Substitutions in a nanobody designed against a DUF2007 domain

The starting design is a 126-residue nanobody that lays CDR3 along a β-strand of its target, a DUF2007 domain-containing protein from Bacteroidota. All structures and binding outcomes here are computed, and none has been checked by experiment.

Target: MKRIFTGPSLVAGAITAELNDMGISPVVRNDTQSGAIAGFGGGVLDQVQLLVREDQYEQAFEVAQKFD

Starting design: EVQLVESGGGLVQPGGSLRLSCAASGRTISRLVMAWFRQAPGQEREFVAGIKPSGGTTLYADSVRGRFTNSRDNSKNTLYLQMNSLRAEDTAVYYCAALEGVSLTNLENESRYDYWGQGTLVTVSS

Computed backbone of the complex, before any changes:
């Protein structure tokens, strides 16, 4: 599995929808590092990672890059 | 699975220039966020410069903007940091770091990076 995206869940959802239309089902992983900054005084919340199989990586990366 | 090796550090006078290199192996850097961090003695590691995957935006810390240039040569699988107009406060160990995938997170946050080099020392002193 290769990571193609880290960011807000709303953006990850849009990427996932486009990938699903192409027959790619990414794995969603919570980004606990963003949530672990609680002592930061409000920190960065709502961060998720998307991962795909290695054979899907190049195609899925191009989709994710459209939202950068 | 990505190995990063920095080089090009050394002793330089204020106002001088150095170019740092970060050679990558194990994977091509074209799909990675690449960054430079530095750590002066007794200080926290700080972000210097970052570059997003191929064709992406380059980001600089305010303290180095206009003096440092971060660039990528995909054919050599190498990241470069051209440092001009060096000052004593630029003295630090410089680290190369890499992050896989598209990221909409704060790229200045060192905890985001998956791969790190061993560092190369830059000393700016008269």
């Amino acid at each position: 599995m290769k990571r193609i995206f880290t960011g807000p869940s709303l953006v990850a959802g849009a990427i996932t929808a486009e990938l699903n239309d192409m027959g790619i089902s990414p794995v969603v992983r919570n980004d606990t590092q963003s949530g672990a900054i609680a002592g930061f005084g409000g920190g960065v919340l709502d961060q998720v990672q998307l991962l795909v199989r290695e054979d899907q990586y190049e195609q899925a990366f191009e989709v994710a890059q459209k939202f950068d | 699975e990505v190995q990063l090796v920095e080089s090009g550090g050394g002793l330089v006078q204020p106002g001088g220039s150095l170019r740092l290199s970060c050679a990558a192996s194990g994977r091509t850097i074209s799909r990675l966020v690449m960054a430079w961090f530095r750590q002066a003695p007794g200080q926290e590691r700080e972000f210097v410069a970052g570059i997003k995957p191929s064709g992406g935006t380059t980001l600089y810390a305010d303290s180095v903007r206009g003096r440092f240039t971060n660039s990528r040569d995909n054919s050599k699988n190498t990241l470069y940091l051209q440092m001009n107009s060096l000052r004593a406060e630029d003295t630090a160990v410089y680290y190369c770091a890499a992050l896989e995938g598209v990221s909409l997170t704060n790229l200045e946050n060192e905890s985001r990076y998956d791969y790190w080099g061993q560092g190369t020392l830059v000393t700016v002193s008269s």

Numbering is sequential along each chain, with no antibody scheme. Binder V102 and L104 pair through their backbones with the target strand at I4 and T6, their side chains resting around target F5. Binder R31 and P53 lean on helical target F61. At the edges, binder K52, R112 and D114 form salt bridges with target D68, D31 and R3, respectively. Each trial alters the best design so far, called the parent.

Trial 1. The binder bearing K52H/S111Y is predicted to stick to the target far less well than the parent. Histidine, shorter and mostly neutral, is a poor replacement in K52's salt bridge with target D68, while tyrosine adds bulk where S111 only grazes target Q33. The variant has no reliable placement, so these explanations are inferences.

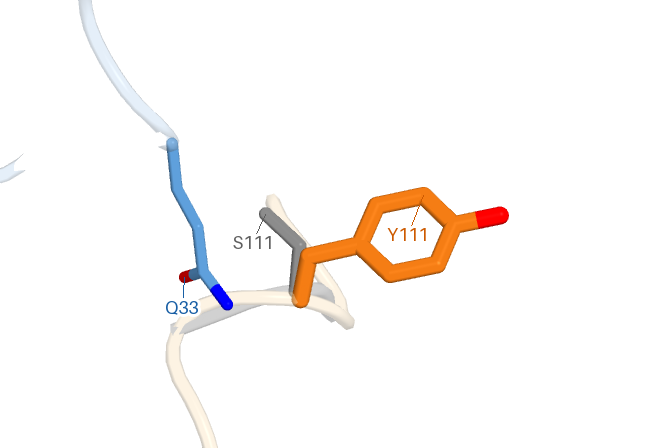
S111Y beside target Q33, overlaid on the parent's pose, with the old side chain gray, the new orange and target residues blue. Each close-up shows one of several predicted models, with close polar atoms joined by dashes; a bond that most other predictions lack is treated as absent in the text.

Trial 2. With R31Y/V33T/V102P/R112L in place, predicted binding is weaker than for the parent, and the pose is uncertain. Proline lacks the amide hydrogen that strand pairing at binder 102 probably needs. Losing the arginines also forfeits salt bridges to target E58, E62 and D31. Binder V33 has no lasting contact to lose.

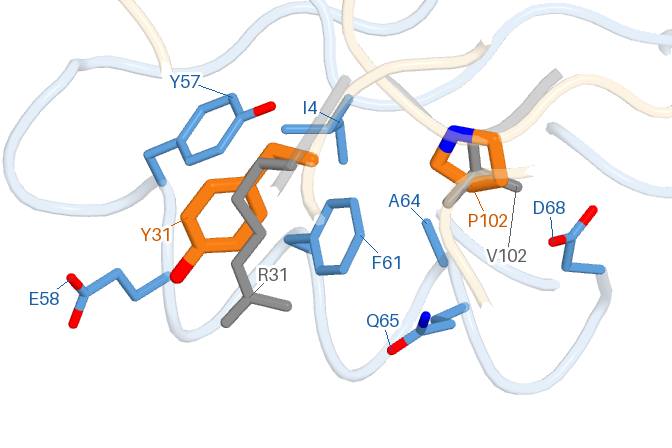
V102P and R31Y with target I4, Y57, E58 and F61.

Trial 3. Introducing R31V/L32Y/T105S/N109L is predicted to raise binding. Binder V31 gives up the salt bridges to target E58 and E62 but still lies against Y57 and F61, suggesting that a small hydrophobe suffices on this aromatic patch. Binder S105 trades threonine's contact with target T6 for a brush with Q47, and positions 32 and 109 stay clear of the target. Binder E100 gains packing and a salt bridge with target K2, plus a hydrogen bond to the R3 backbone. No single substitution can take the credit, and all four pass into the new parent.

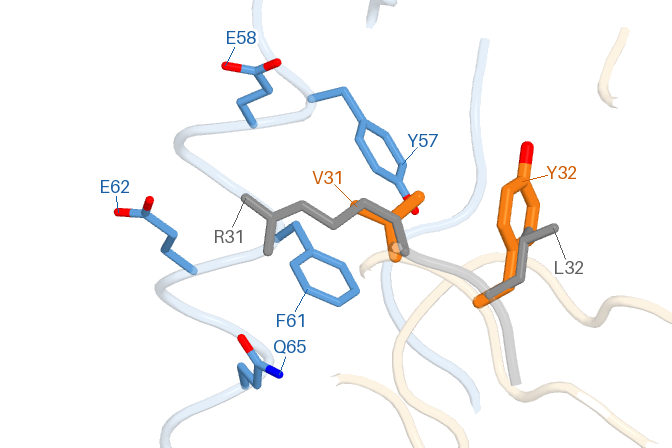
R31V and L32Y with target Y57, E58, F61 and E62.

Trial 4. G101Y/V102N is strongly detrimental to predicted binding. Binder G101 skims target R3, I4, Y57 and F61, where a ring may not fit. Asparagine puts a polar amide where V102 nestles against target F5, F61 and A64. No dependable pose emerges.

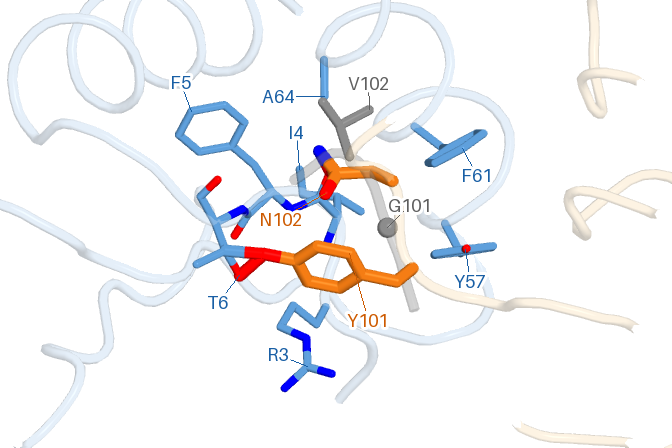
V102N and G101Y with target I4, F5, Y57 and F61.

Trial 5. With K52E/S103I/L104I/S105I, the binder is expected to bind far less tightly. Glutamate would repel target D68, K52's partner. Three consecutive β-branched residues may also crowd the paired strand, where binder L104 reaches target F5, P8 and V11, though the geometry is unresolved.

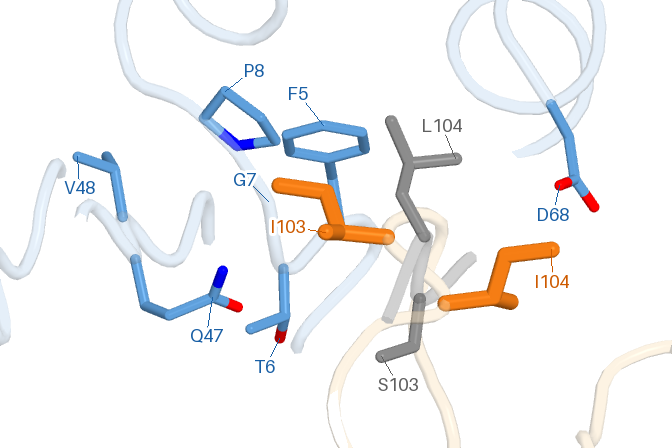
L104I and S103I, overlaid on the parent's pose, with target F5, T6, P8 and D68.

Trial 6. The binder bearing E100Y/G101Q/L104K/S105N is predicted to hold the target far more weakly than the parent. Tyrosine cannot keep E100's salt bridge with target K2, and lysine brings charge into L104's largely nonpolar site. Without a trustworthy pose, neither can be separated from the added bulk at binder 101 and 105.

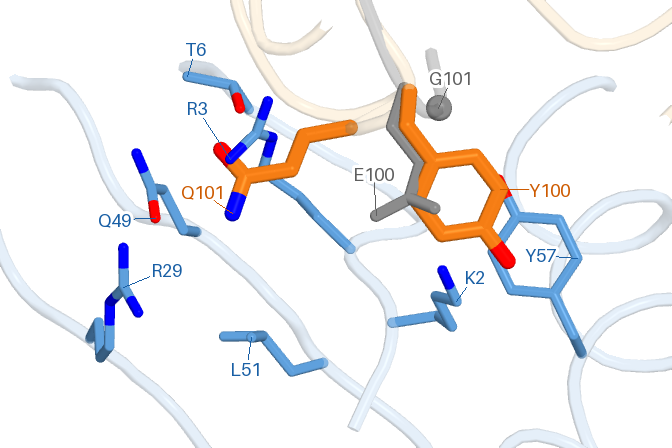
E100Y and G101Q, overlaid on the parent's pose, with target K2, R3 and Y57.

Trial 7. With V102P/R112L in place, modelled binding is much weaker than for the parent, and the binder finds no settled position. This pair from trial 2 again threatens both the backbone pairing with target I4 and T6 and the salt bridge to target D31.

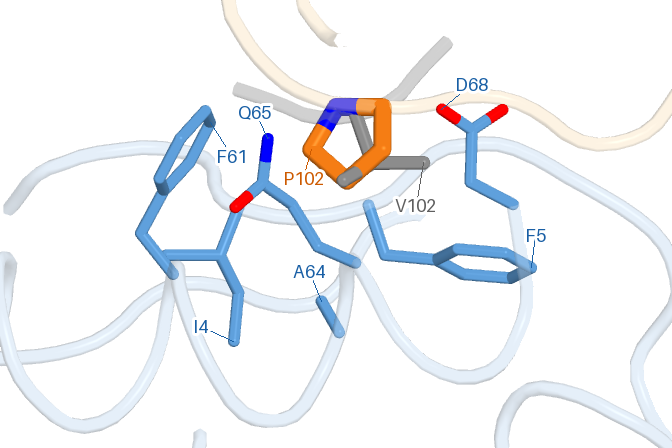
V102P with target I4, F5, F61 and A64.

Trial 8. Introducing S30G/G101R/L104V/R112A is predicted to lower binding sharply. Valine probably falls short of leucine's reach toward target P8 and V11, alanine cannot pair with target D31, and arginine at binder 101 would bring positive charge near target R3. Binder S30 only brushes target F61. The variant's placement is unreliable.

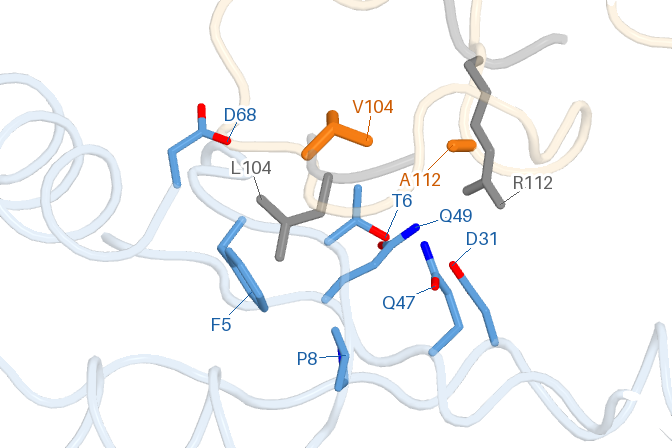
L104V and R112A with target F5, P8 and D31.

Trial 9. For predicted binding, G101I/D114Q is highly detrimental, leaving the pose undetermined. Isoleucine adds a branched side chain just where CDR3 meets the target strand. Glutamine can hydrogen-bond but lacks the charge that pairs D114 with target R3.

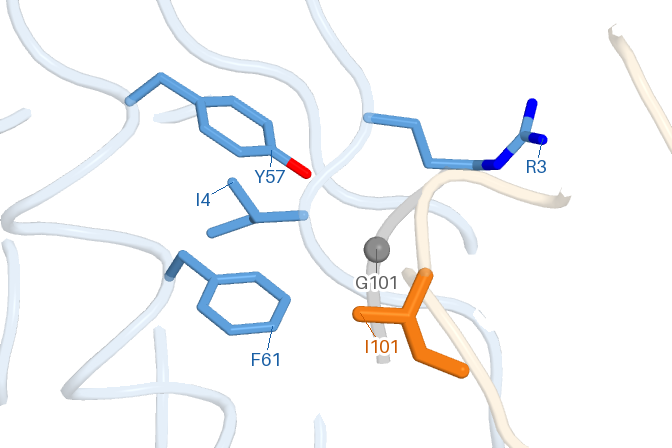
G101I, overlaid on the parent's pose, with target R3, I4, Y57 and F61.

Trial 10. With L99I/V102P/L109P/R112L, the binder is expected to bind much less tightly and has no convincing pose. Binder L99 hardly reaches target R3, and L109 makes no lasting contact. The recurring V102P/R112L pair could account for the loss by itself.

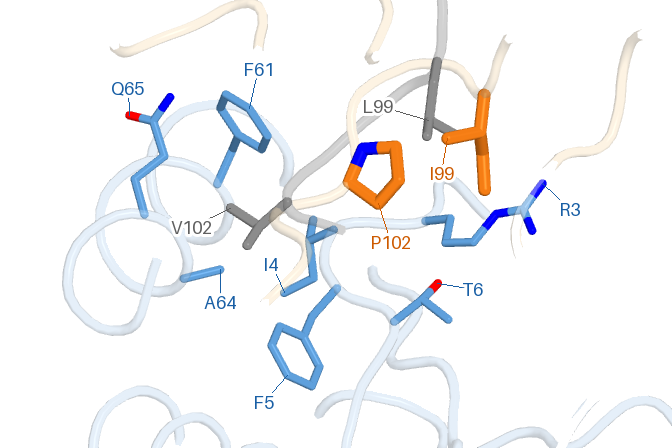
V102P and L99I with target R3, I4, F5 and T6.

Trial 11. The binder bearing P53A/V102P is predicted to stick far less well than the parent, again without a clear pose. R112 is intact this time, which strengthens the suspicion that proline disrupts strand pairing. Still, alanine also offers target F61 less surface than P53 does.

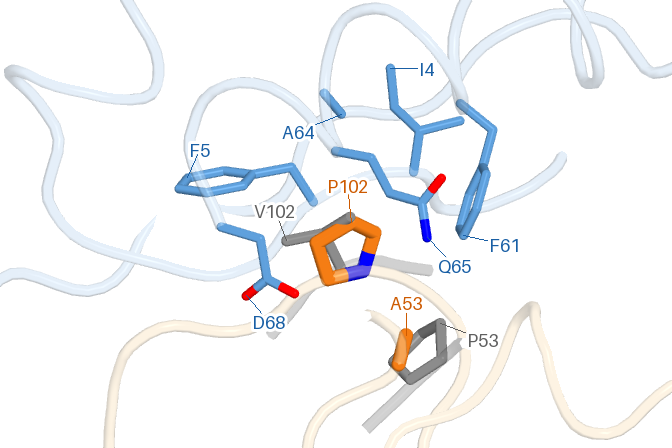
V102P and P53A with target I4, F5, F61 and Q65.

Trial 12. With R27G/S103G/L104F/N106R in place, predicted binding is far weaker than for the parent. Phenylalanine may be too bulky for L104's site by target F5 and P8, and glycine at binder 103 may loosen the strand. R27G removes a contact with target Y57, while binder N106 only grazes target Q47. No reliable structure distinguishes these effects.

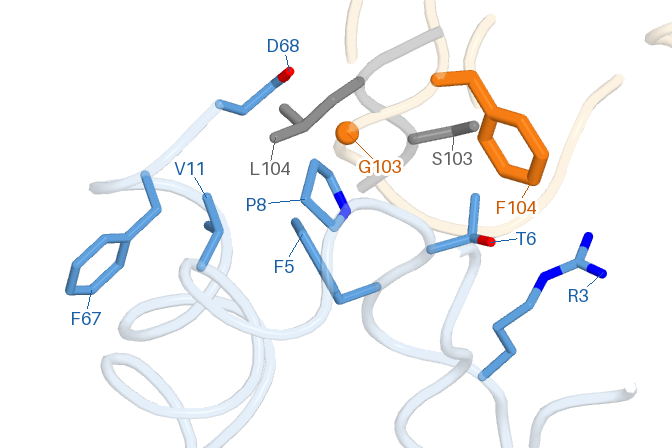
L104F and S103G with target F5, T6, P8 and V11.

Trial 13. Introducing P53V/L109G is predicted to raise binding greatly. Binder V53 keeps proline's contact with target F61, and G109, like the leucine, stays off the target. Farther along CDR3, S111 gains a hydrogen bond to target Q33 and R112 now lies against that residue, although binder E100 loses its salt bridge to target K2. Glycine may let the loop settle toward Q33, but valine could contribute too. This variant becomes the parent.

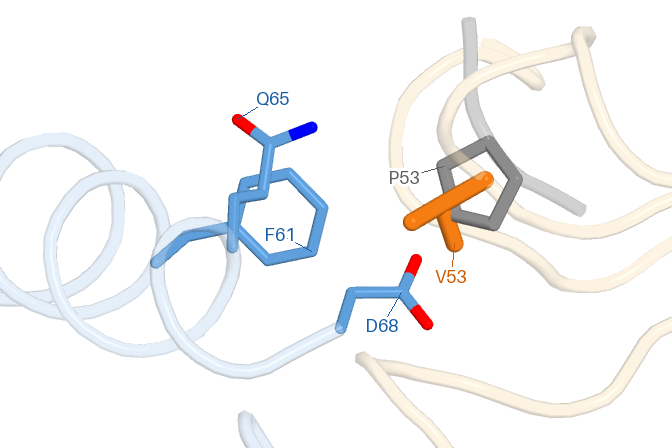
P53V with target F61, Q65 and D68.

Trial 14. G101D/D114Y is very detrimental to modelled binding, and no credible pose results. Tyrosine forfeits the salt bridge to target R3. Aspartate at binder 101, though near that arginine, apparently does not compensate, perhaps because the position has little room for a side chain.

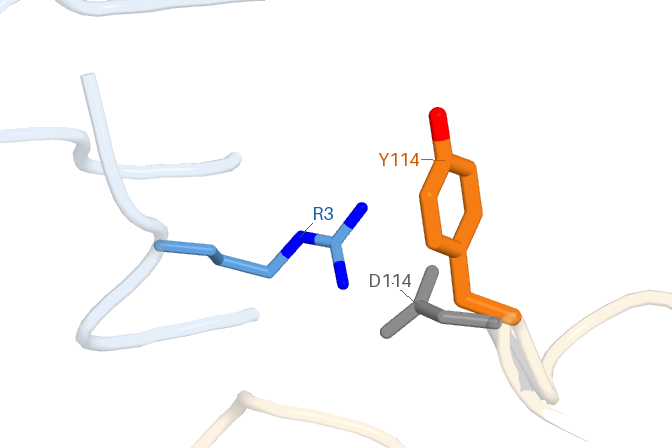
D114Y beside target R3, overlaid on the parent's pose.

Trial 15. With R27L/S103T, the binder is expected to bind less tightly. Leucine removes a like-charge encounter with target K2, but also loses arginine's packing against it. Binder T103 brushes target T6 and D68 just as serine does. Binder E100 regains its salt bridge to K2, while binder K52 loses its own to D68. The lost contacts may outweigh the relief from repulsion.

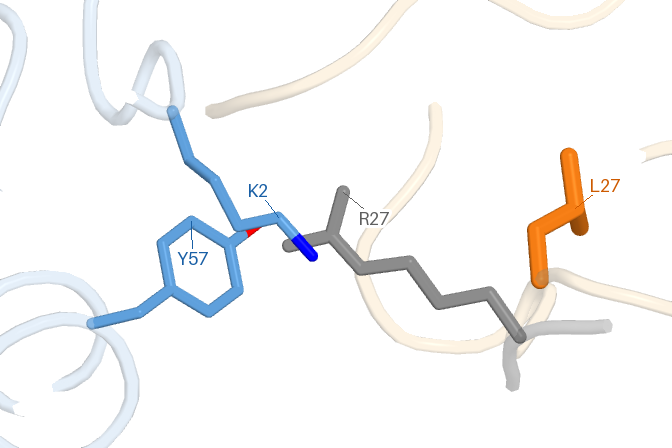
R27L with target K2 and Y57.

Trial 16. The binder bearing S30N/V102F is predicted to hold on far more weakly than the parent, with its position in doubt. Binder S30 is only lightly in contact with target F61, so the likelier cause is phenylalanine overfilling valine's site among target F5, A64, Q65 and D68.

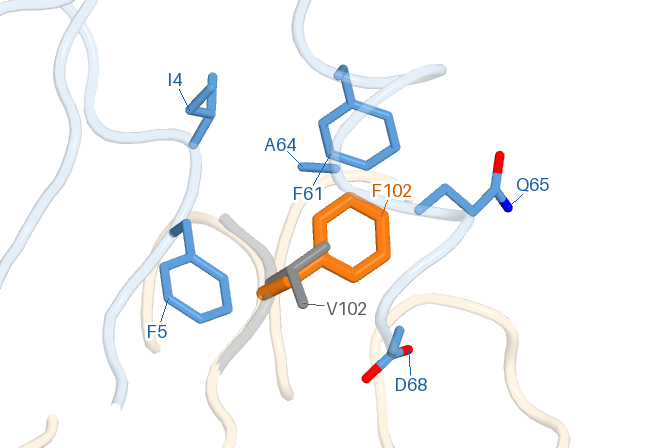
V102F with target F5, A64, Q65 and D68.

Trial 17. With S30V/S54G/L104I/R112K in place, computed binding is much weaker than for the parent, and the pose is unresolved. Isoleucine changes the shape presented to target F5, P8 and V11. Lysine keeps the charge for target D31 but may not reproduce arginine's hydrogen bonding and packing with Q33. Binder S30 and S54 make only glancing contacts.

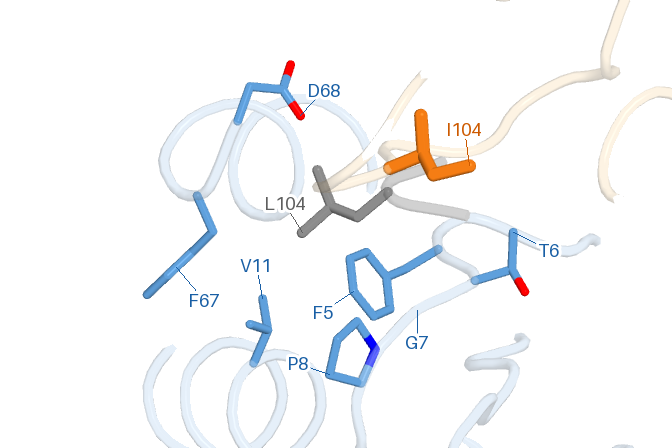
L104I with target F5, P8, V11 and D68.

The best design comes from trial 13 and carries R31V/L32Y/P53V/T105S/N109G relative to the start. It is predicted to bind far better than the starting design, with moderate confidence in the modelled interface.

Final design: EVQLVESGGGLVQPGGSLRLSCAASGRTISVYVMAWFRQAPGQEREFVAGIKVSGGTTLYADSVRGRFTNSRDNSKNTLYLQMNSLRAEDTAVYYCAALEGVSLSNLEGESRYDYWGQGTLVTVSS

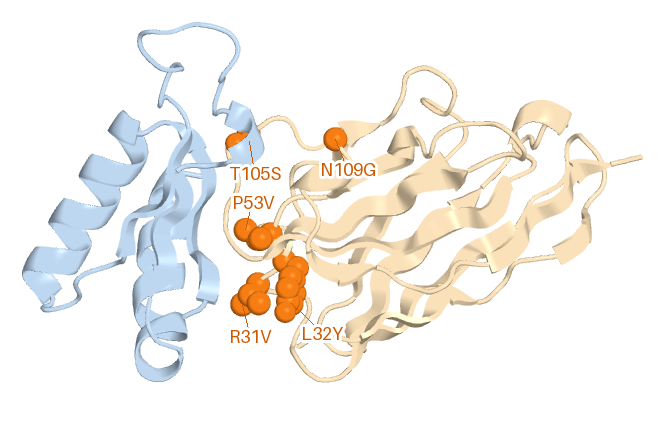
The final complex, target pale blue and binder pale orange, with side chains that differ from the start as orange spheres.

For this target, the predictions favor a CDR3 that pairs with the strand at I4 and T6, with valine at binder 102 and leucine at 104 covering the surface around target F5. They favor glycine at binder 101 and small hydrophobes at 31 and 53 against the target's Y57/F61 patch. Around that core, the preferred design sets binder E100 and D114 by target R3, K52 by D68, and R112 by D31, with binder S111 and R112 engaging target Q33 and binder S105 hydrogen-bonding to target Q47.

The predictions argue against proline at binder 102, a different size, shape or polarity at 102 or 104, a side chain at 101, and removing or reversing the charges at 52, 112 and 114. Every trial combines substitutions, so each of these preferences is an inference.